The target is the MntA family adenylyltransferase antitoxin of a type VII toxin-antitoxin system from Gammaproteobacteria.

Target sequence: MPQSGQATENATLQAVRALLPALVAQGVSTVIVFGSAARNALHFDSDLDIAVQLAQPLCLAKRQQLIELLTLATGRAIDLIDLRTVGEPLRGQILHTGIRLHGSTEDYANIMQKHVYDMEDFMPYVARLHQERQKAWLK

Starting nanobody, numbered sequentially: QVQLVESGGGLVQAEGSLRLSCLVSGDISSSAIMGWYRQAPGKQREFVARIFGDLPPLYADSVRGRFTISKDNSKKTLYLQMGSLQPEDTAVYYCRLFFSEMYWGQGTQVTVSS

The predicted pose of the binder on its target:
């Protein structure tokens, strides 16, 4: 499907797309923008919420390097999330509301599979809790 | 494998102008971010300006309207044209390049007398 020529990406997304080759050279394999940038709801002082995946969990030095690159490219403060270590409910929010700017279908499917697995373990507990509350109402 | 050499610093009176140059040795990726930072004695190094592909240049608020960043790809040189200089612009100015590696130049001193 062709992209609309009338609706241009916001300048922040354009800057992240332009930075993708440098991010890949730094070892980044997946890039997902989420939060206000993904909803096209940025204000001039909004942070950029962005999730990345590398071959290893982010160490402090690599995290600082990526934040600096993203800050320079976008002019914004960066909230950088590591997809290898992120938990729920944030992982689900990133997957459901984020814009994937880079990444293989295989890597994305693996992250989604982990999300679904964790929710399947959690959902039966939530269902039992609701069932017990219903029993209390009926006495 | 990339080296950055700044030049063009010096002593200048307030309201004066200088143009800094940064010569880049080696090939520059079109996706590299190039920029200028500065550090006054006893202060943290701070961002001044960056140029990135076809995007509009980005400037620190303190220099917007007075400084202009540009590059000449044929000469492999990054420039910072500094106008309306004030004593608070006194600092060592550093060129920086970001891509697969992050590089700094050695710096060039700019001193603005009142």
């Amino acid at each position: 499907m062709p992209q609309s020529g009338q609706a241009t990406e916001n300048a922040t997304l354009q800057a992240v797309r332009a930075l993708l080759p440098a991010l890949v050279a730094q070892g980044v394999s997946t890039v997902i923008v989420f939060g206000s940038a993904a909803r096209n709801a940025l204000h001039f002082d909004s942070d950029l919420d962005i999730a990345v995946q590398l071959a290893q969990p982010l160490c402090l030095a690599k995290r600082q390097q990526l934040i600096e690159l993203l800050t320079l490219a976008t002019g914004r403060a960066i909230d950088l999330i590591d997809l290898r270590t992120v938990g729920e409910p944030l992982r689900g929010q990133i997957l459901h509301t984020g814009i994937r700017l880079h990444g293989s279908t295989e890597d994305y499917a693996n992250i989604m599979q982990k999300h679904v697995y964790d929710m399947e373990d959690f959902m039966p507990y939530v269902a039992r809790l609701h069932q017990e509350r219903q029993k209390a109402w009926l006495k | 494998q990339v080296q950055l050499v700044e030049s063009g610093g010096g002593l200048v009176q307030a309201e004066g102008s200088l143009r800094l140059s940064c010569l880049v040795s080696g090939d520059i990726s079109s996706s590299a971010i190039m920029g200028w930072y500065r550090q006054a004695p006893g202060k943290q190094r701070e961002f001044v300006a960056r140029i990135f592909g076809d995007l509009p240049p980005l400037y620190a608020d303190s220099v917007r309207g007075r400084f202009t960043i540009s590059k000449d790809n044929s000469k492999k040189t990054l420039y910072l044209q500094m106008g309306s200089l004030q004593p608070e612009d006194t600092a060592v100015y550093y060129c920086r390049l970001f891509f697969s590696e992050m590089y700094w130049g050695q710096g060039t001193q700019v001193t603005v007398s009142s």

All structures and outcomes here are computed rather than measured, and may not reflect real binding.

## Mutant 1: R50→K and S100→A

This mutant is predicted to bind less tightly than the starting nanobody, which remains the parent sequence. In the parent, CDR2's R50 hydrogen-bonds to the backbone of target L72 and A73, and CDR3's S100 makes a backbone hydrogen bond with target Q26. The mutant has no reliable pose. Lysine keeps the charge but may not replace arginine's branched hydrogen-bond donors, though either mutation could be responsible.

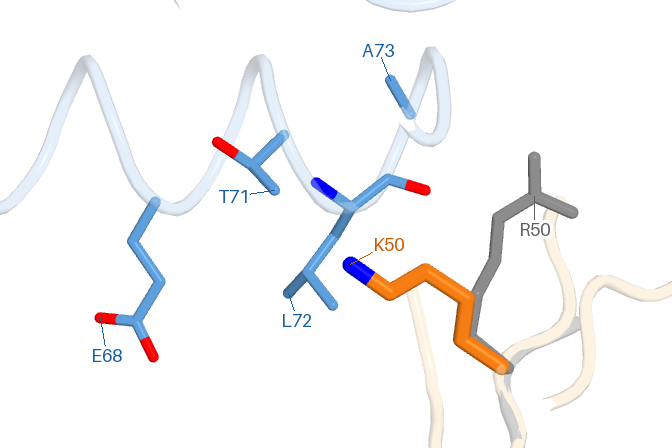
R50→K overlaid on the parent pose near target L72 and A73, with the old side chain gray, the new one orange and target residues blue. Dashes in these pictures mark polar contacts in a single prediction; some don't hold up in repeat predictions, and the text doesn't count them.

## Mutant 2: R50→V and F52→P

The modelled interface is far worse, with no dependable placement on the target. Valine cannot make R50's side-chain hydrogen bonds. Proline removes the CDR2 aromatic ring that rests on target A18, L19 and A73, and may also distort the loop.

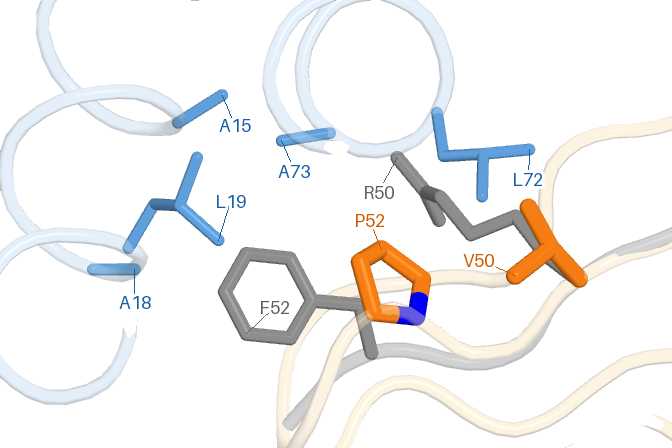
R50→V and F52→P overlaid on the parent pose near target A18, L19, L72 and A73.

## Mutant 3: L55→Q and L58→A

Predicted binding improves, and this becomes the parent sequence. Both mutations are in CDR2. Q55 lies against target A15 as leucine did, while A58 gives up only glancing contacts with target L72 and G75. Elsewhere, nanobody S31 gains a hydrogen bond to the target A18 backbone, F52 reaches target A15, and S100 meets target A25. The benefit may therefore be indirect.

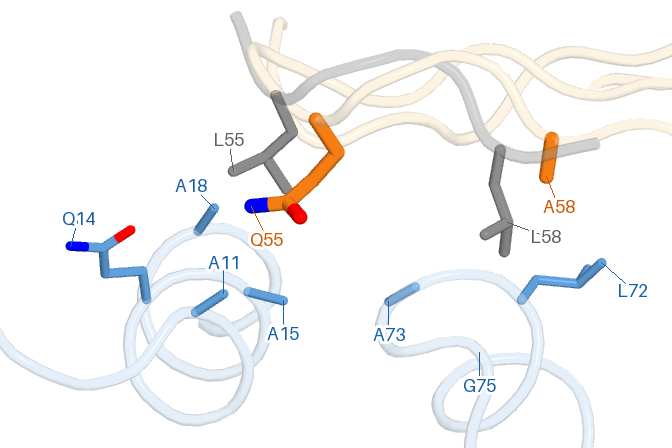
L55→Q and L58→A with target A15, L72 and G75.

## Mutant 4: S100→K

Compared with the parent sequence, this mutant ranks far lower for predicted binding. Lysine keeps serine's packing on target A25 and the backbone hydrogen bond with target Q26. The only contact lost is between nanobody F52 and target A15, which hardly explains so large a drop.

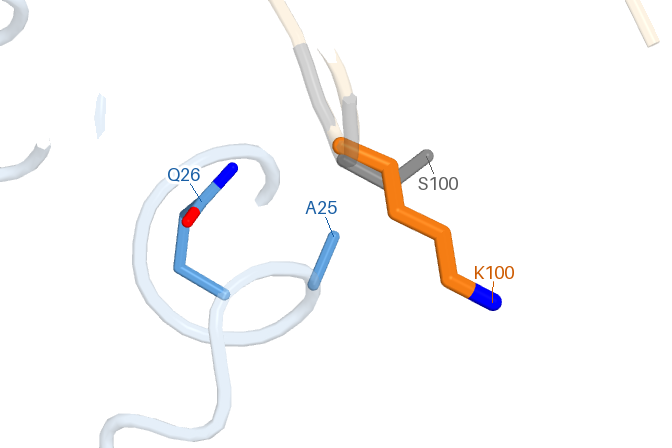
S100→K beside target A25 and Q26.

## Mutant 5: F52→W

The model makes this look like a better binder, and W52 is carried forward. Tryptophan covers the same target residues as phenylalanine: A15, A18, L19 and A73. Its broader ring plausibly suits this shallow, alanine-rich helical surface.

The pose also shifts. Nanobody framework residues Y37 and F47 now touch target T71, and Y37 hydrogen-bonds to the target L72 backbone. In CDR1, S31 loses its contacts with target A18 and P21, and I33 leaves target L19.

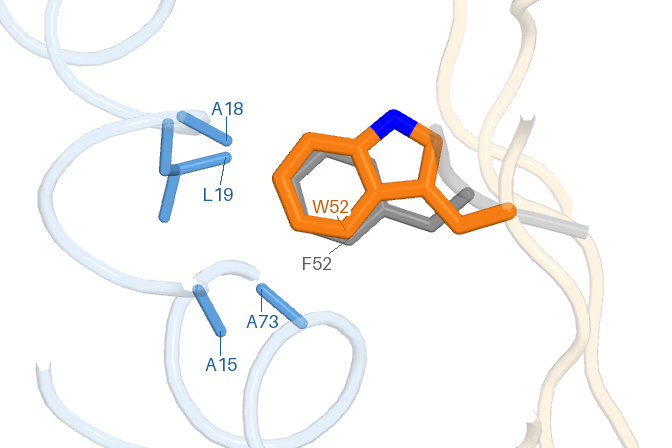
F52→W against target A15, A18, L19 and A73.

## Mutant 6: M102→I

The complex is expected to be much weaker than that of the parent sequence. CDR3's M102 lies across target E68, L69 and L72, whereas the isoleucine mutant has no convincing pose. Both residues are hydrophobic, so shape is the likelier problem: isoleucine branches right beside the backbone and may fit poorly here.

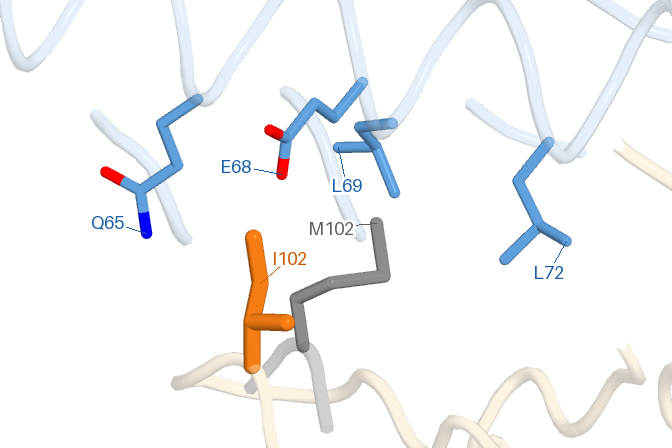
M102→I near target E68, L69 and L72.

## Mutant 7: R50→I and F98→S

The interface is predicted to bind far worse, and its geometry becomes uncertain. In the parent, R50 packs against target L72 as well as making its backbone hydrogen bonds, which isoleucine cannot supply. Serine removes the CDR3 ring that covers target A22 and L69. Either loss could account for the result.

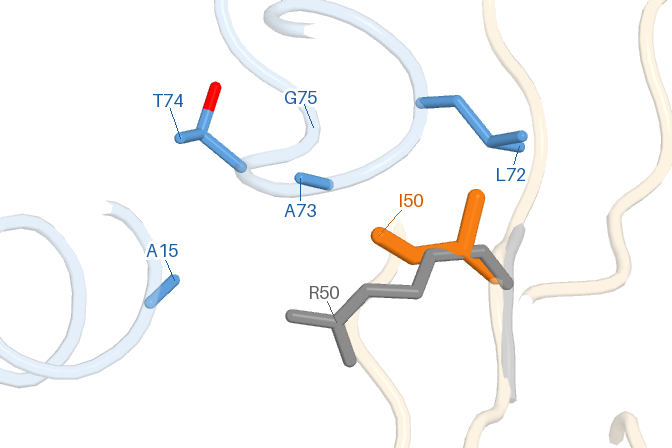
R50→I overlaid on the parent pose near target L72, A73 and G75.

## Mutant 8: R50→I and M102→N

Computed binding falls well below that of the parent sequence, with no trustworthy pose. R50's hydrogen bonds are again unavailable, and short, polar asparagine probably suits target L69 and L72 less than methionine does. The two effects cannot be separated.

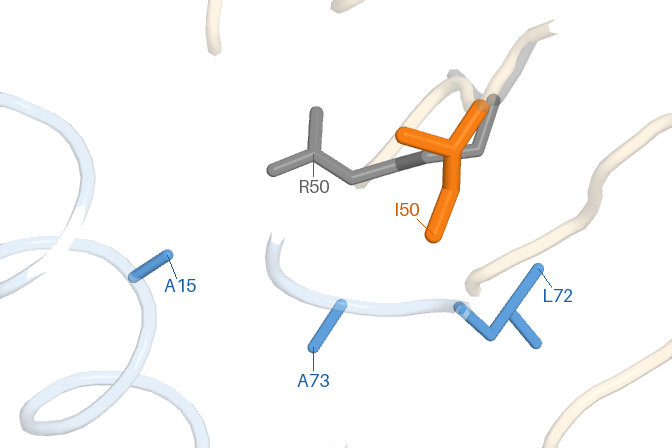
R50→I overlaid on the parent pose near target A15, L72 and A73.

## Mutant 9: I33→S and G35→I

This mutant ranks far below the parent sequence in predicted binding and has no well-defined pose. Both CDR1 positions face target L72, which I33 presses against and G35 only grazes. Serine likely removes useful hydrophobic contact, while isoleucine at 35 may crowd the space that this leucine occupies.

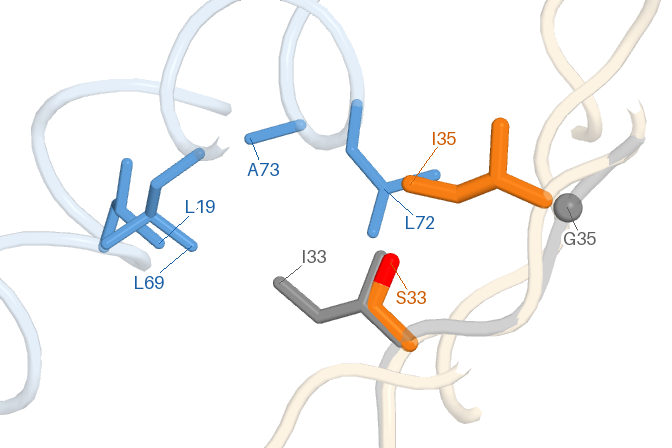
I33→S and G35→I overlaid on the parent pose near target L69, L72 and A73.

## Mutant 10: G35→W and L97→F

In the prediction this looks like a much worse binder, without a reliable docking position. G35 and CDR3's L97 only brush target L72 in the parent. Light contact need not mean spare room, and the added rings may obstruct the target or disturb the nanobody's own packing.

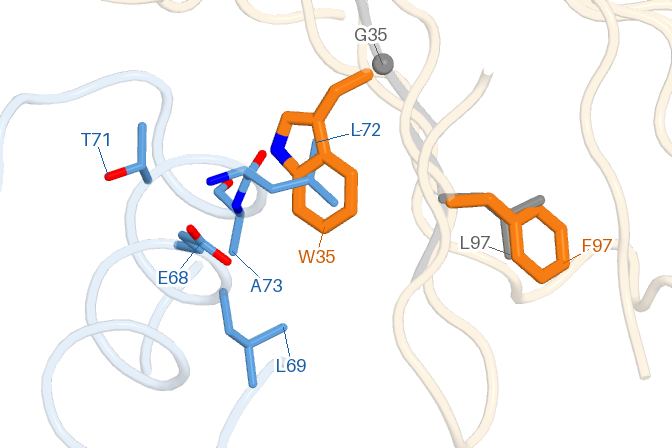
G35→W and L97→F overlaid on the parent pose near target E68, L69 and L72.

## Mutant 11: I33→T and R50→I

The complex is predicted to hold far less tightly than the parent's, and no clear pose emerges. Both original residues contact target L72. Threonine offers less hydrophobic surface than I33, and isoleucine lacks R50's donors. R50 is only ever replaced alongside another mutation, so its importance remains an inference.

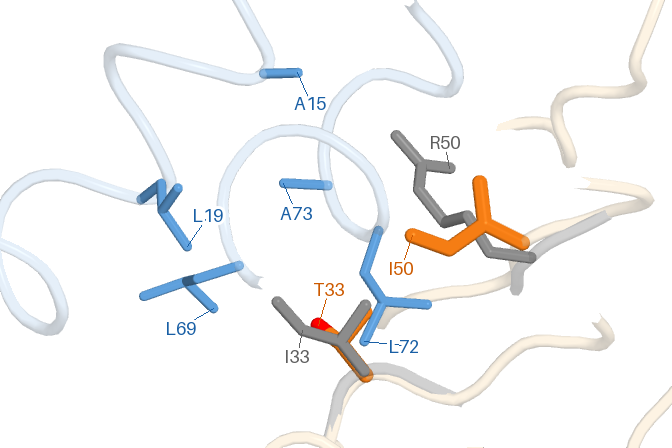
I33→T and R50→I overlaid on the parent pose near target L19, L72 and A73.

## Mutant 12: W52→F and S100→G

The interface is expected to bind far worse. F52 keeps tryptophan's four target partners and nanobody Q55 gains contact with target A15, but Y37 loses target T71 and its hydrogen bond to target L72. Those Y37 contacts arrived with W52, suggesting that the larger ring supports them. Glycine drops serine's marginal contact with target Q26 and may also contribute by loosening CDR3.

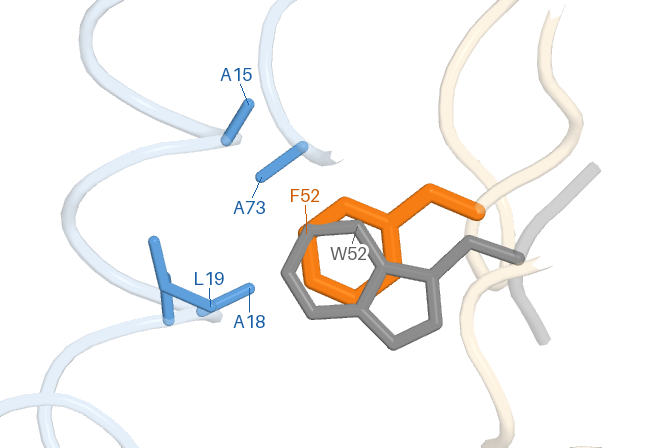
W52→F against target A15, A18, L19 and A73.

## Mutant 13: I33→P and R96→E

Predicted binding is much poorer than for the parent sequence, and the pose is unresolved. CDR3's R96 forms a salt bridge with target E68, so glutamate would put like charges together. Proline replaces I33's contact with target L72 and may disrupt the local backbone.

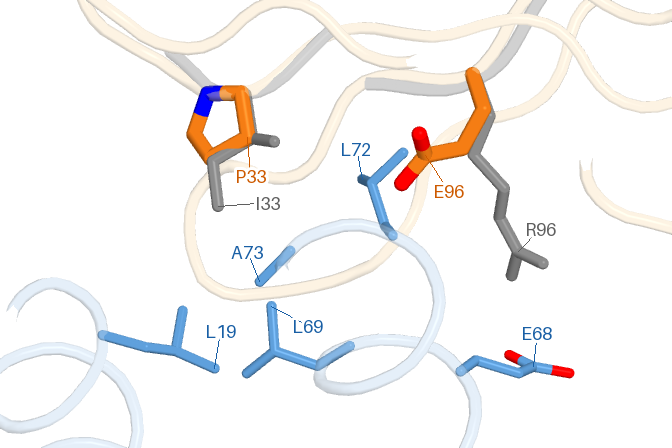
I33→P and R96→E overlaid on the parent pose near target E68 and L72.

## Mutant 14: Q55→L and F98→Y

This mutant ranks higher for predicted binding and becomes the parent sequence. Q55 by now only skims target Q14, A15 and A18, whereas the restored leucine packs against A15. Y98 keeps phenylalanine's contacts with target A22 and L69. Nanobody R50 loses its hydrogen bond to target L72 but keeps the one to A73. Better hydrophobic packing at 55 could help, although neither mutation is tested alone.

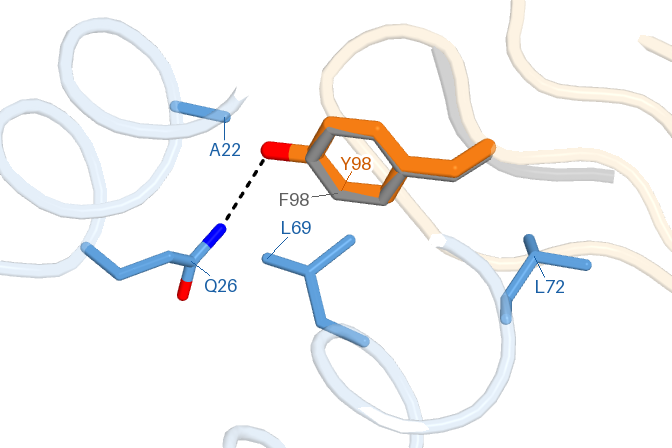
F98→Y with target A22, Q26, L69 and L72.

## Mutant 15: R96→W

As modelled, this looks like a far worse binder than the parent sequence. Tryptophan trades the salt bridge with target E68 for packing on target L72. Meanwhile, nanobody I33 loses L72, and Y37 loses both target T71 and its hydrogen bond. The ring apparently disrupts neighboring contacts as well as removing a complementary charge.

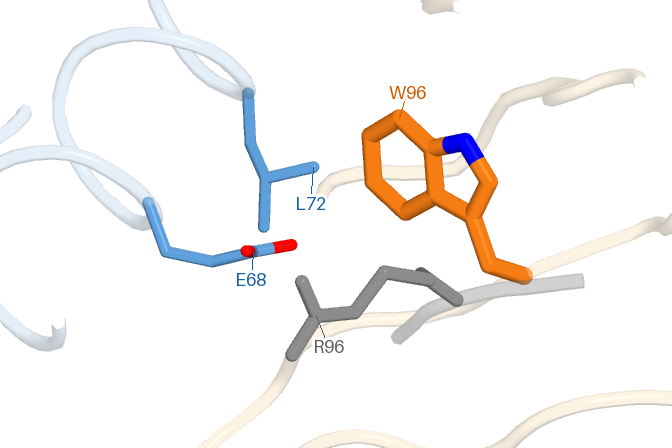
R96→W beside target E68 and L72.

## Mutant 16: F99→D and M102→L

The complex is predicted to bind more tightly, and both mutations are kept. F99, which initially touched target P21, A22 and A25, no longer has a stable contact, and neither does D99. L102 retains only target E68 of methionine's three partners, while nanobody R96 gains packing on target L72. Leucine branches farther from the backbone than isoleucine, which may explain why it is tolerated. The contacts do not clearly explain the gain or show which mutation provides it.

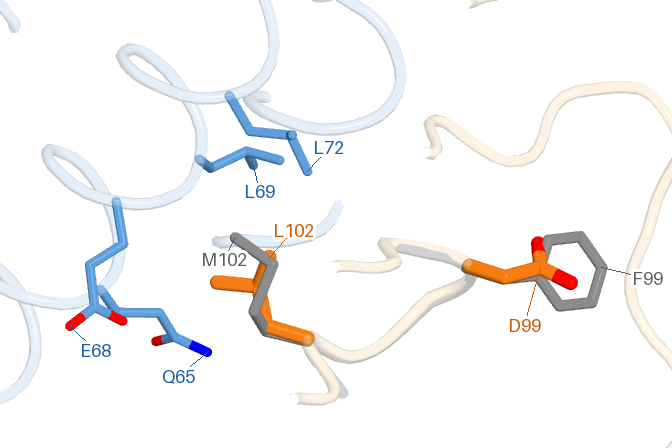
F99→D and M102→L with target Q65, E68, L69 and L72.

## What the predictions favor

Mutant 16 is the best design overall, with a confidently modelled interface and far better predicted binding than the start. It carries F52→W, L58→A, F98→Y, F99→D and M102→L.

Final sequence: QVQLVESGGGLVQAEGSLRLSCLVSGDISSSAIMGWYRQAPGKQREFVARIWGDLPPAYADSVRGRFTISKDNSKKTLYLQMGSLQPEDTAVYYCRLYDSELYWGQGTQVTVSS

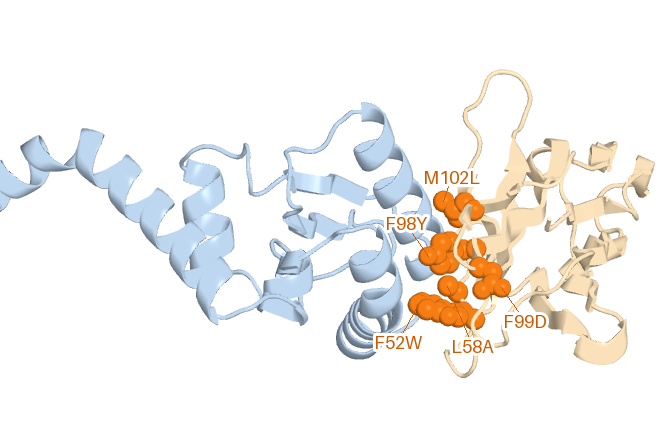
The final complex, with the target pale blue, the nanobody pale orange and side chains that differ from the start as orange spheres.

The predictions favor a nanobody that surrounds target L72 with hydrophobic surface from I33, F47, R50 and R96, while Y37 and R50 hydrogen-bond to the backbone of target L72 and A73, respectively. They favor a broad aromatic at 52, tryptophan over phenylalanine, across target A15, A18, L19 and A73. A second ring at 98 covers target A22 and L69, and arginine at 96 pairs with target E68. Leucine or methionine suits 102. At the edges, nanobody L55 touches target Q14 and D61 touches target F44, while 58 and 99 need no target contact.

Single mutations argue against tryptophan at 96, lysine at 100 and isoleucine at 102. Paired mutations argue, less directly, against replacing R50, adding bulk at 35 or 97, putting small polar residues at 33 or 98, introducing proline at 33 or 52, and facing target E68 with another negative charge.